User: My target is a DUF4440 domain-containing protein from Actinomycetes, possibly just one domain of it.

Target sequence: MTFTPSDEDITSVLDWFARWDALCAERDLEALADMAMFPVNAVTDGSAESWDRERFLRDFGAALGDGGLELRSTRSPLFLSADLVFVVTDAEFGSGAEAGSMRYGDLLVRKDGRWLYQTMAQGGW

Starting minibinder: SMTVLEQIQETEDTLEETEKLFASMERTGSDKAYGGKTVYKHYMRLYPKNKIRLANLKALRDA

In silico complex, binder last:
């Protein structure tokens, strides 16, 4: 049988990302880590690692940089089951002739009614 | 439509902003992190094209 998410299921995922994005903008790494299930998987071309909380705080913090470039993101949730969702993000940055784009994926797991960040997947890492 | 002088200024501003972005990303390490590396590579590809564009615009101004 195939799981079909309700509008409420989809909204819960998008609301989760709205909070995640706000915390990233604030650089609140402890709050971000509280939204994750450890170990967090970090997956890229030909490589996969499992990160504990301490490594996440250090290495995800580096990925946020000093916040100089603003991303315009669109999220596409692809539910694998009621409590497991893969979310594709299409992000744009810059403007005009300098505009660029990127795509990455995240796996979220729902546990005890809460969505938790479990896997980050991005090419060229 | 923009004049040659306006295009020169716009291109110089773009190069300056790109150089600032490179310095910031290299300082924080985001040039090597996921998300940041993609952005960094994007501007690394555009930078030499903008240097050539500036040179061509200056040659046109001076013709």
């Amino acid at each position: 049988m195939t799981f079909t998410p309700s509008d409420e299921d989809i909204t819960s995922v998008l609301d989760w990302f709205a909070r995640w994005d706000a915390l990233c903008a604030e650089r609140d790494l402890e709050a971000l880590a509280d939204m994750a299930m450890f170990p967090v998987n970090a997956v890229t071309d030909g490589s996969a690692e499992s990160w504990d909380r301490e490594r996440f705080l250090r290495d995800f913090g580096a990925a946020l940089g000093d916040g100089g470039l603003e991303l315009r993101s669109t999220r596409s949730p692809l539910f694998l089951s009621a409590d497991l969702v893969f979310v594709v993000t299409d992000a744009e940055f810059g403007s005009g002739a300098e505009a660029g784009s990127m795509r990455y994926g995240d796996l979220l797991v729902r546990k005890d009614g809460r969505w938790l960040y479990q896997t980050m997947a991005q090419g060229g890492w | 439509s923009m004049t040659v002088l306006e295009q020169i200024q716009e291109t110089e501003d773009t190069l300056e902003e790109t150089e600032k972005l490179f310095a910031s990303m290299e300082r924080t390490g985001s040039d090597k992190a996921y998300g940041g590396k993609t952005v960094y590579k994007h501007y690394m590809r555009l930078y030499p094209k903008n240097k050539i564009r500036l040179a061509n615009l200056k040659a046109l101004r001076d013709a």

What is the site like?

Expert: It combines strand residues such as F93, M102, M120 and Q122, helical F60 and A63, and loops carrying acidic D66 and E98 and aromatic W125. The binder meets it with two helices and their connecting loop. All structures and binding outcomes here are computational estimates, with nothing measured. Each round is compared with the baseline, the best design so far, which stays in place unless I say otherwise.

User: Round 1 is A33G. This alanine in the binder's loop rests against target A63. What happens?

Expert: Predicted affinity holds steady. Glycine only grazes target A63 and W125, so the methyl group seems to contribute little here.

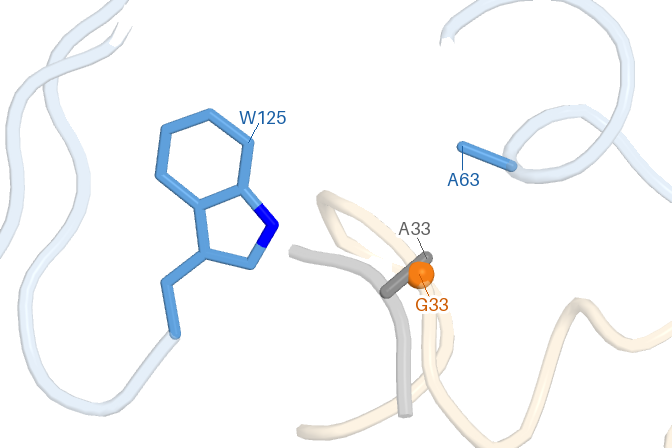
A33G beside target A63 and W125, with the old side chain gray, the new one orange and target residues blue. The close-ups each come from a single predicted structure, whose polar contacts are dashed; the text follows the consensus of the predictions, so the two can differ.

User: Round 2 makes V39Q and Y43V in the binder's second helix. Both original residues touch target F93, and V39 also meets L69.

Expert: The design is predicted to bind far worse, and no reliable pose emerges. A polar amide may suit that greasy patch poorly, or the missing ring may matter. The pairing leaves this open.

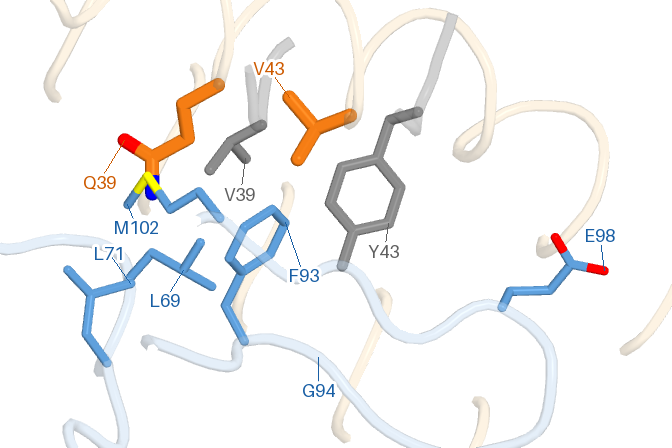
V39Q and Y43V with target L69, F93 and M102.

User: Round 3 combines S30D and Y34F in the loop. S30 brushes target A62, A63 and G65, while Y34 lies against F60, M120, Q122 and W125.

Expert: Predicted binding is about the same. D30 hydrogen-bonds to the backbone of target D66. F34 contacts A63, Q122 and W125 and makes a backbone hydrogen bond with A63. Binder S24 and R27 lose their links to D66, and T28 leaves G65, so gains and losses may cancel.

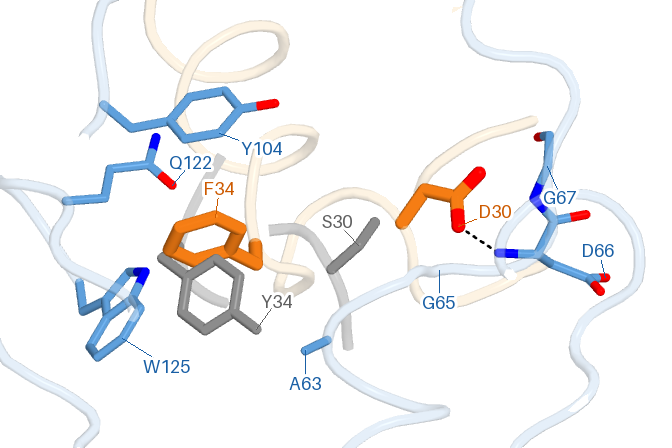
S30D and Y34F with target A63, D66, Q122 and W125.

User: What about Y43F in round 4? The tyrosine leans on target F93.

Expert: Predicted affinity barely moves. Phenylalanine keeps that contact, suggesting the hydroxyl is dispensable.

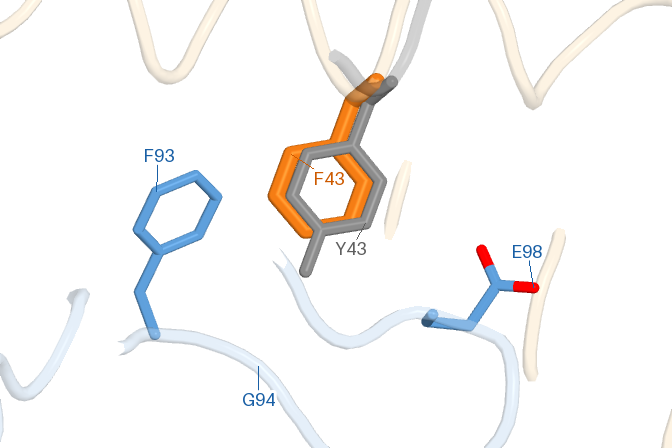
Y43F near target F93, G94 and E98.

User: Round 5 is R27V, in the first helix, where arginine forms a salt bridge with target D66.

Expert: The design is predicted to bind about as well. Valine makes no lasting target contact, so the bridge apparently adds little, as is common when water competes for the charges.

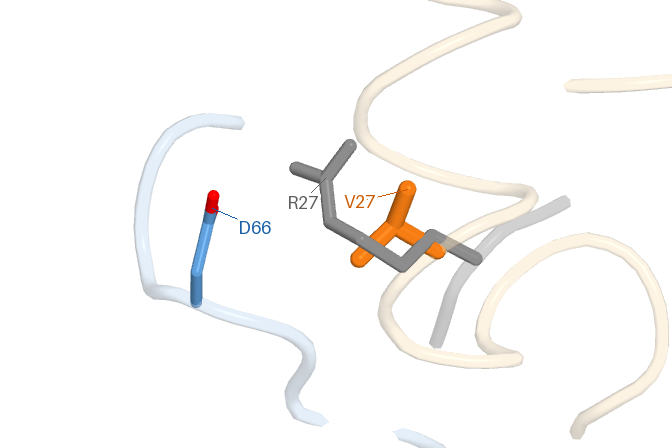
R27V with target D66.

User: Round 6 pairs S30T with K37L. S30 skims target A62, A63 and G65, and K37 skims G124 and W125.

Expert: There is no real shift in predicted affinity. T30 hydrogen-bonds to the backbones of target A62 and G65, and L37 settles against W125. These may be peripheral contacts of little value.

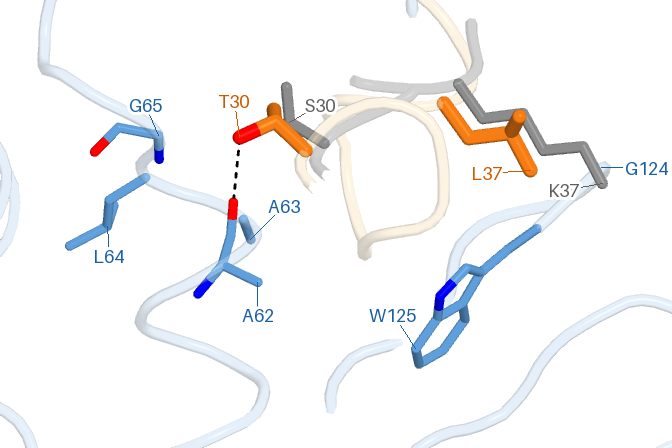
S30T and K37L with target A62, G65 and W125.

User: Round 7 brings S30I and V39L. The serine is lightly in touch with target A62, A63 and G65, and the valine sits against L69 and F93.

Expert: Predicted affinity falls sharply, with no trustworthy pose. Leucine is still hydrophobic, so position 39 may need a particular shape, although S30I could also be responsible.

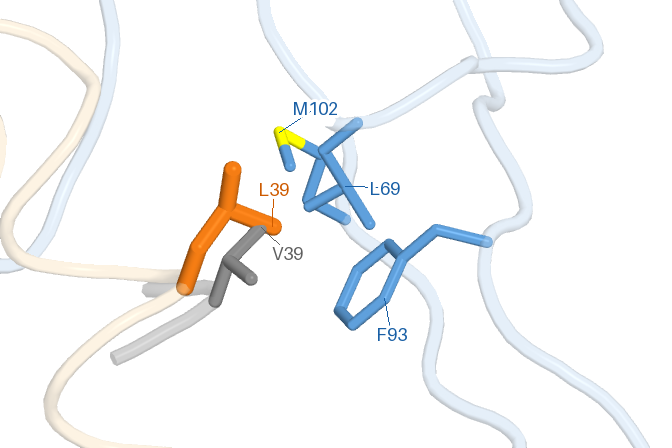
V39L with target L69, F93 and M102.

User: Round 8 tries Y34N and H42Y. Y34 contacts target F60, M120, Q122 and W125. H42 touches F93 and G100 and hydrogen-bonds to the backbones of E98 and A99.

Expert: This pair is predicted to bind worse, and its placement is uncertain. Asparagine offers little hydrophobic surface, and tyrosine probably cannot reproduce histidine's hydrogen bonds. Either could account for it.

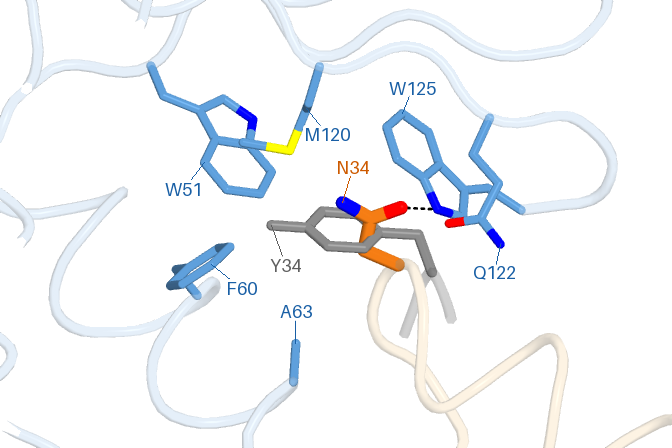
Y34N with target F60, M120, Q122 and W125.

User: And K37Q in round 9? The lysine just reaches target G124 and W125.

Expert: Predicted binding stays level. Glutamine lies against W125, as leucine did, so the positive charge seems unnecessary.

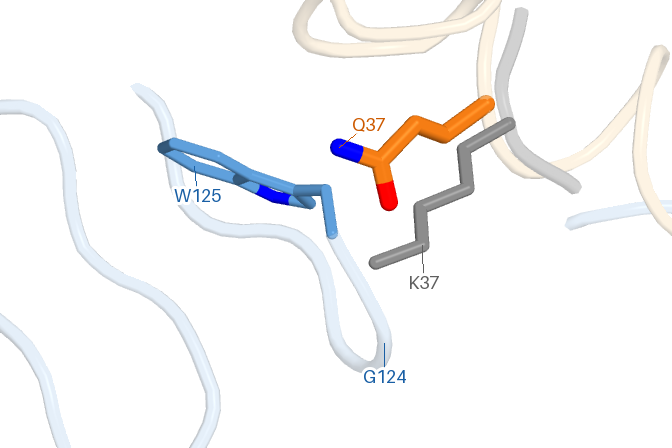
K37Q beside target G124 and W125.

User: Round 10 makes T14Q and R27F. T14 touches target E98, and R27 pairs with D66.

Expert: Predicted affinity falls, and the pose cannot be trusted. Since R27V was tolerated, losing the salt bridge is an unlikely explanation by itself. The bulky ring or the longer glutamine may fit poorly.

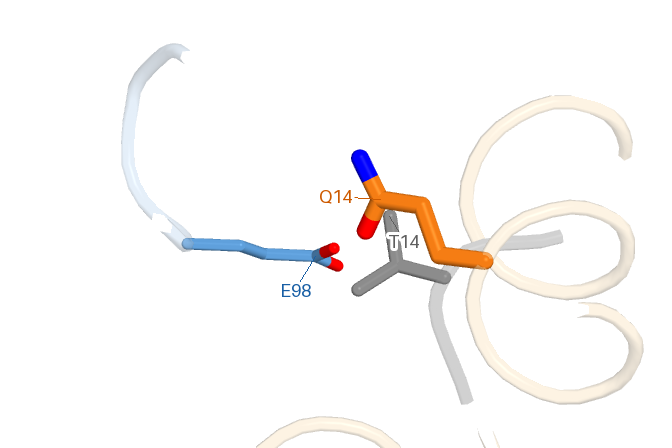
T14Q with target E98.

User: Round 11 is S30Y with V39W. S30 has faint contact with target A62, A63 and G65, and V39 nestles against L69 and F93.

Expert: The result is predicted to bind much worse, without a dependable pose. Tryptophan plausibly overfills the valine's space, but tyrosine adds bulk too.

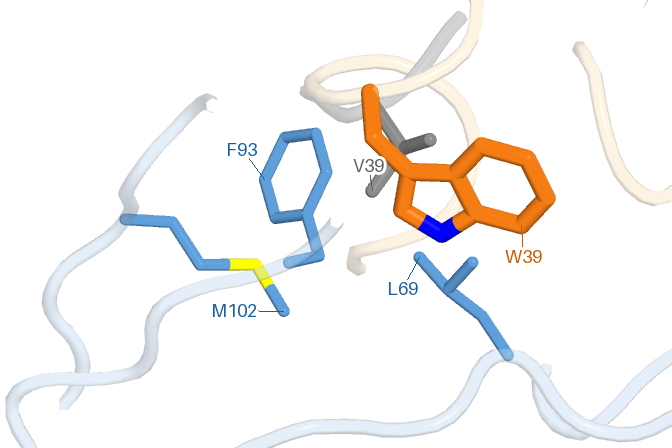
V39W with target L69, F93 and M102.

User: Round 12 is G35L. This loop glycine hydrogen-bonds through its backbone to target Q122.

Expert: Predicted affinity rises greatly, and this becomes the baseline. Leucine retains the hydrogen bond and reaches target M102 and Y104, probably filling hydrophobic space that glycine left empty. Neighboring binder Y34 also gains hydrogen bonds to target D106 and the G105 backbone.

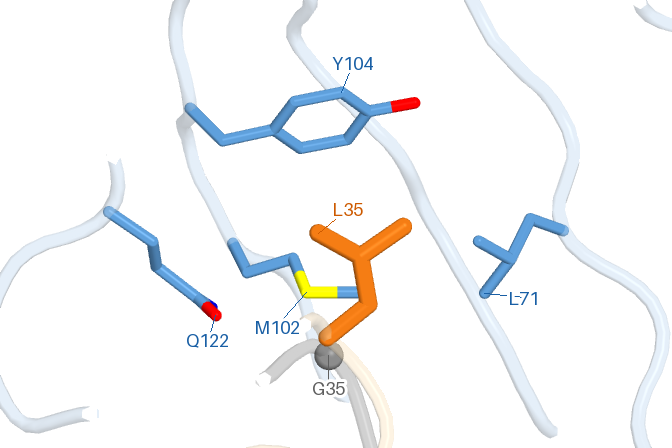
G35L with target L71, M102, Y104 and Q122.

User: Round 13 makes Y34G. Besides those hydrogen bonds, the tyrosine now contacts target F60, M120, A121, Q122 and W125.

Expert: It is predicted to bind worse. Glycine manages only a backbone hydrogen bond to Q122. Binder L35 gains contact with Q122, but A33 and R27 lose their target partners. The ring likely both fills this pocket and steadies the loop.

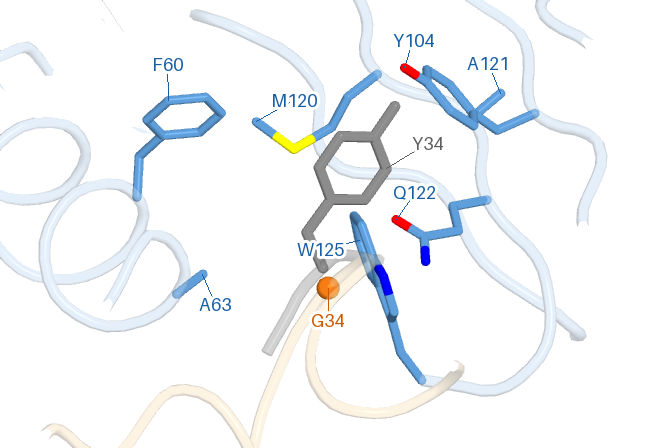
Y34G with target F60, M120, Q122 and W125.

User: Round 14 is A33V. In this baseline, alanine sits against target A62 and A63.

Expert: Predicted affinity drops. Valine keeps only A63, while binder Y34 picks up A63 and loses its hydrogen bond to target G105. The branched side chain may nudge the loop out of position.

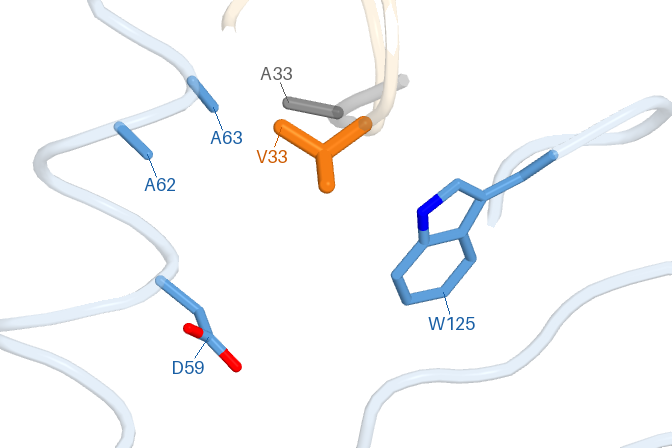
A33V with target D59, A62, A63 and W125.

User: Round 15 combines S24Y and Y34F. S24 hydrogen-bonds to target D66. Y34 occupies its pocket, bonded to D106 and G105.

Expert: Together they are predicted to bind worse. Y24 keeps the D66 bond and adds one to the target's G68 backbone. F34 gains Y104 but loses F60 and both hydrogen bonds. Binder R27 loses its salt bridge, while K41 bonds to the backbone of target G124. These mixed contacts do not single out a cause.

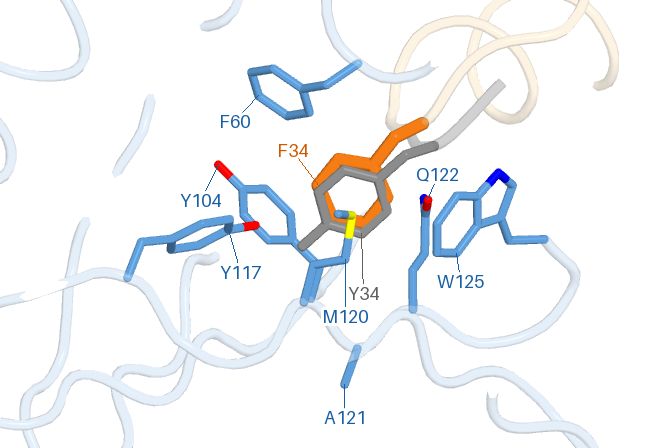
Y34F with target F60, Y104, M120 and W125.

User: Round 16 pairs Y34F with M44R. Y34 has the same pocket contacts and hydrogen bonds, and M44 has no regular target partner.

Expert: This design is predicted to bind better, and both changes enter the baseline. F34 gives up the hydrogen bonds but holds F60 and the other pocket contacts while adding Y104. R44 stays clear of the target. A wholly nonpolar ring may suit the pocket, or arginine may help indirectly. Y34F has given different outcomes in different company, so neither change earns sole credit.

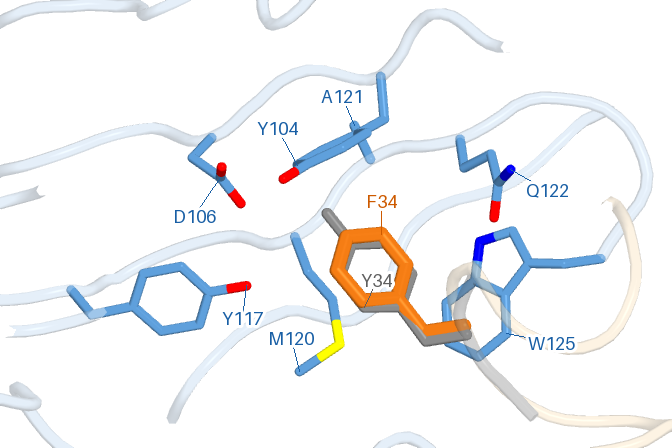
Y34F with target Y104, D106, M120 and W125.

User: Round 17 tries A33Y, where alanine still touches target A62 and A63.

Expert: Predicted affinity falls steeply. Tyrosine contacts target D59, A63 and W125. Binder F34 shifts toward W51 and A63, gaining a backbone bond to Q122 but losing its packing against Y104, A121 and Q122. Bulk at 33 seems to unseat the neighboring ring.

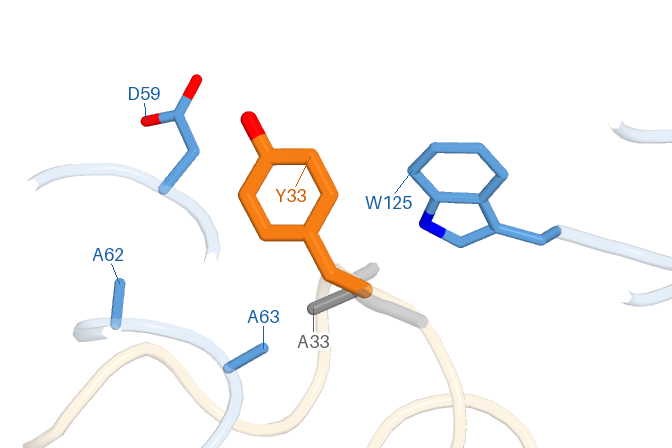
A33Y with target D59, A62, A63 and W125.

User: Round 18 makes F34V and K37N. F34 contacts target F60, Y104, M120, A121, Q122 and W125, and K37 now rests on W125.

Expert: The pair is predicted to bind far worse. Valine no longer reaches Y104 or A121. N37 hydrogen-bonds to target Q122 and the G124 backbone, and binder K41 also bonds to G124. Those polar links probably cannot make up for an underfilled pocket, though K37N may itself contribute.

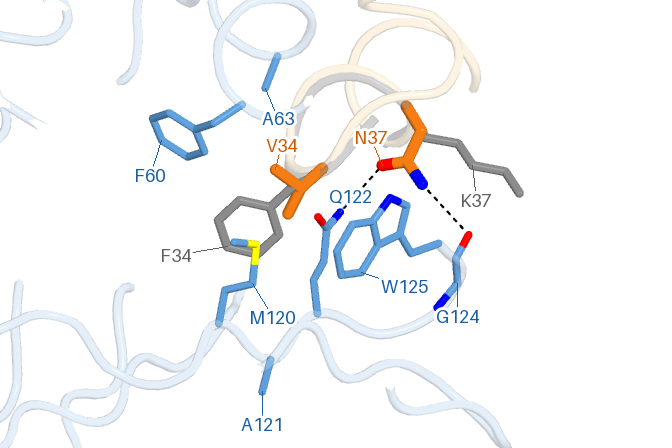
F34V and K37N with target F60, Q122, G124 and W125.

User: Round 19 is A33L with V39I. A33 meets target A62 and A63, and V39 meets L69 and F93.

Expert: Predicted affinity is much lower. L33 trades its partners for target D59, and binder F34 loses A121. I39 keeps both contacts and adds M102. Given the other enlargements at 33, leucine is the likelier cause, but isoleucine is not cleared.

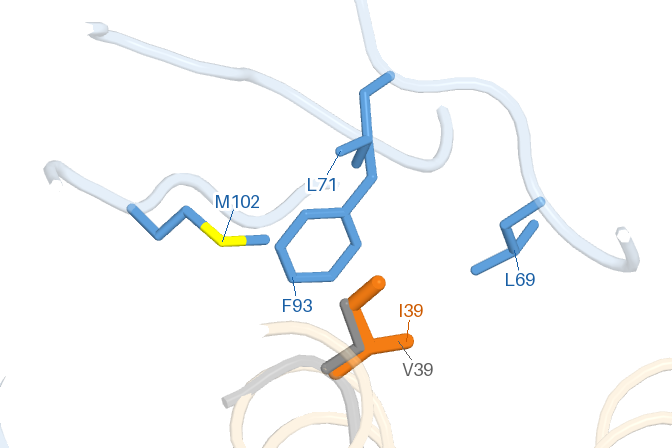
V39I with target L69, L71, F93 and M102.

User: Which design is best overall?

Expert: The round 16 design, carrying Y34F, G35L and M44R. It is predicted to bind far better than the start, with a confidently modelled interface.

Final sequence: SMTVLEQIQETEDTLEETEKLFASMERTGSDKAFLGKTVYKHYRRLYPKNKIRLANLKALRDA

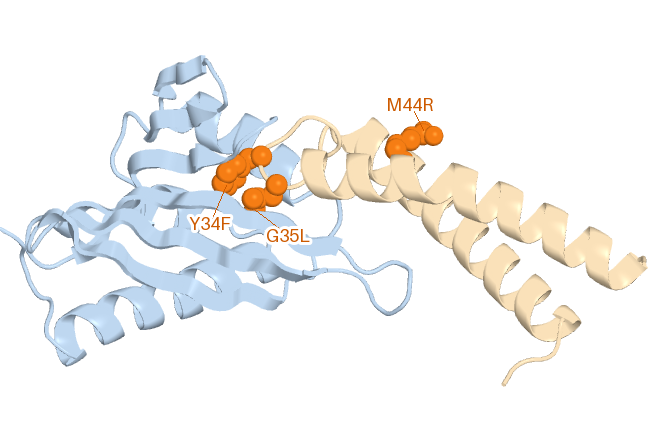
The final complex, with the target pale blue, the binder pale orange and side chains that differ from the start as orange spheres.

User: What does this target want from a binder?

Expert: The predictions favor hydrophobic anchors in the binder's loop: an aromatic ring at 34 among target F60, Y104, M120 and W125, and leucine at 35 against M102 and Y104, with its backbone bonded to Q122. Position 33 should stay small, since valine, tyrosine and leucine all accompany weaker predicted binding.

On the second helix, they favor keeping valine at 39 against target L69 and F93, histidine at 42 by the E98 and A99 backbones, and tyrosine or phenylalanine at 43 against F93. The evidence for 39 and 42 comes only from paired changes. Binder positions 27, 30 and 37 accept some substitutions with no predicted gain.

The predictions argue against shrinking 34, enlarging 33 or 39, and counting on extra hydrogen bonds at the edge to replace a well-filled pocket.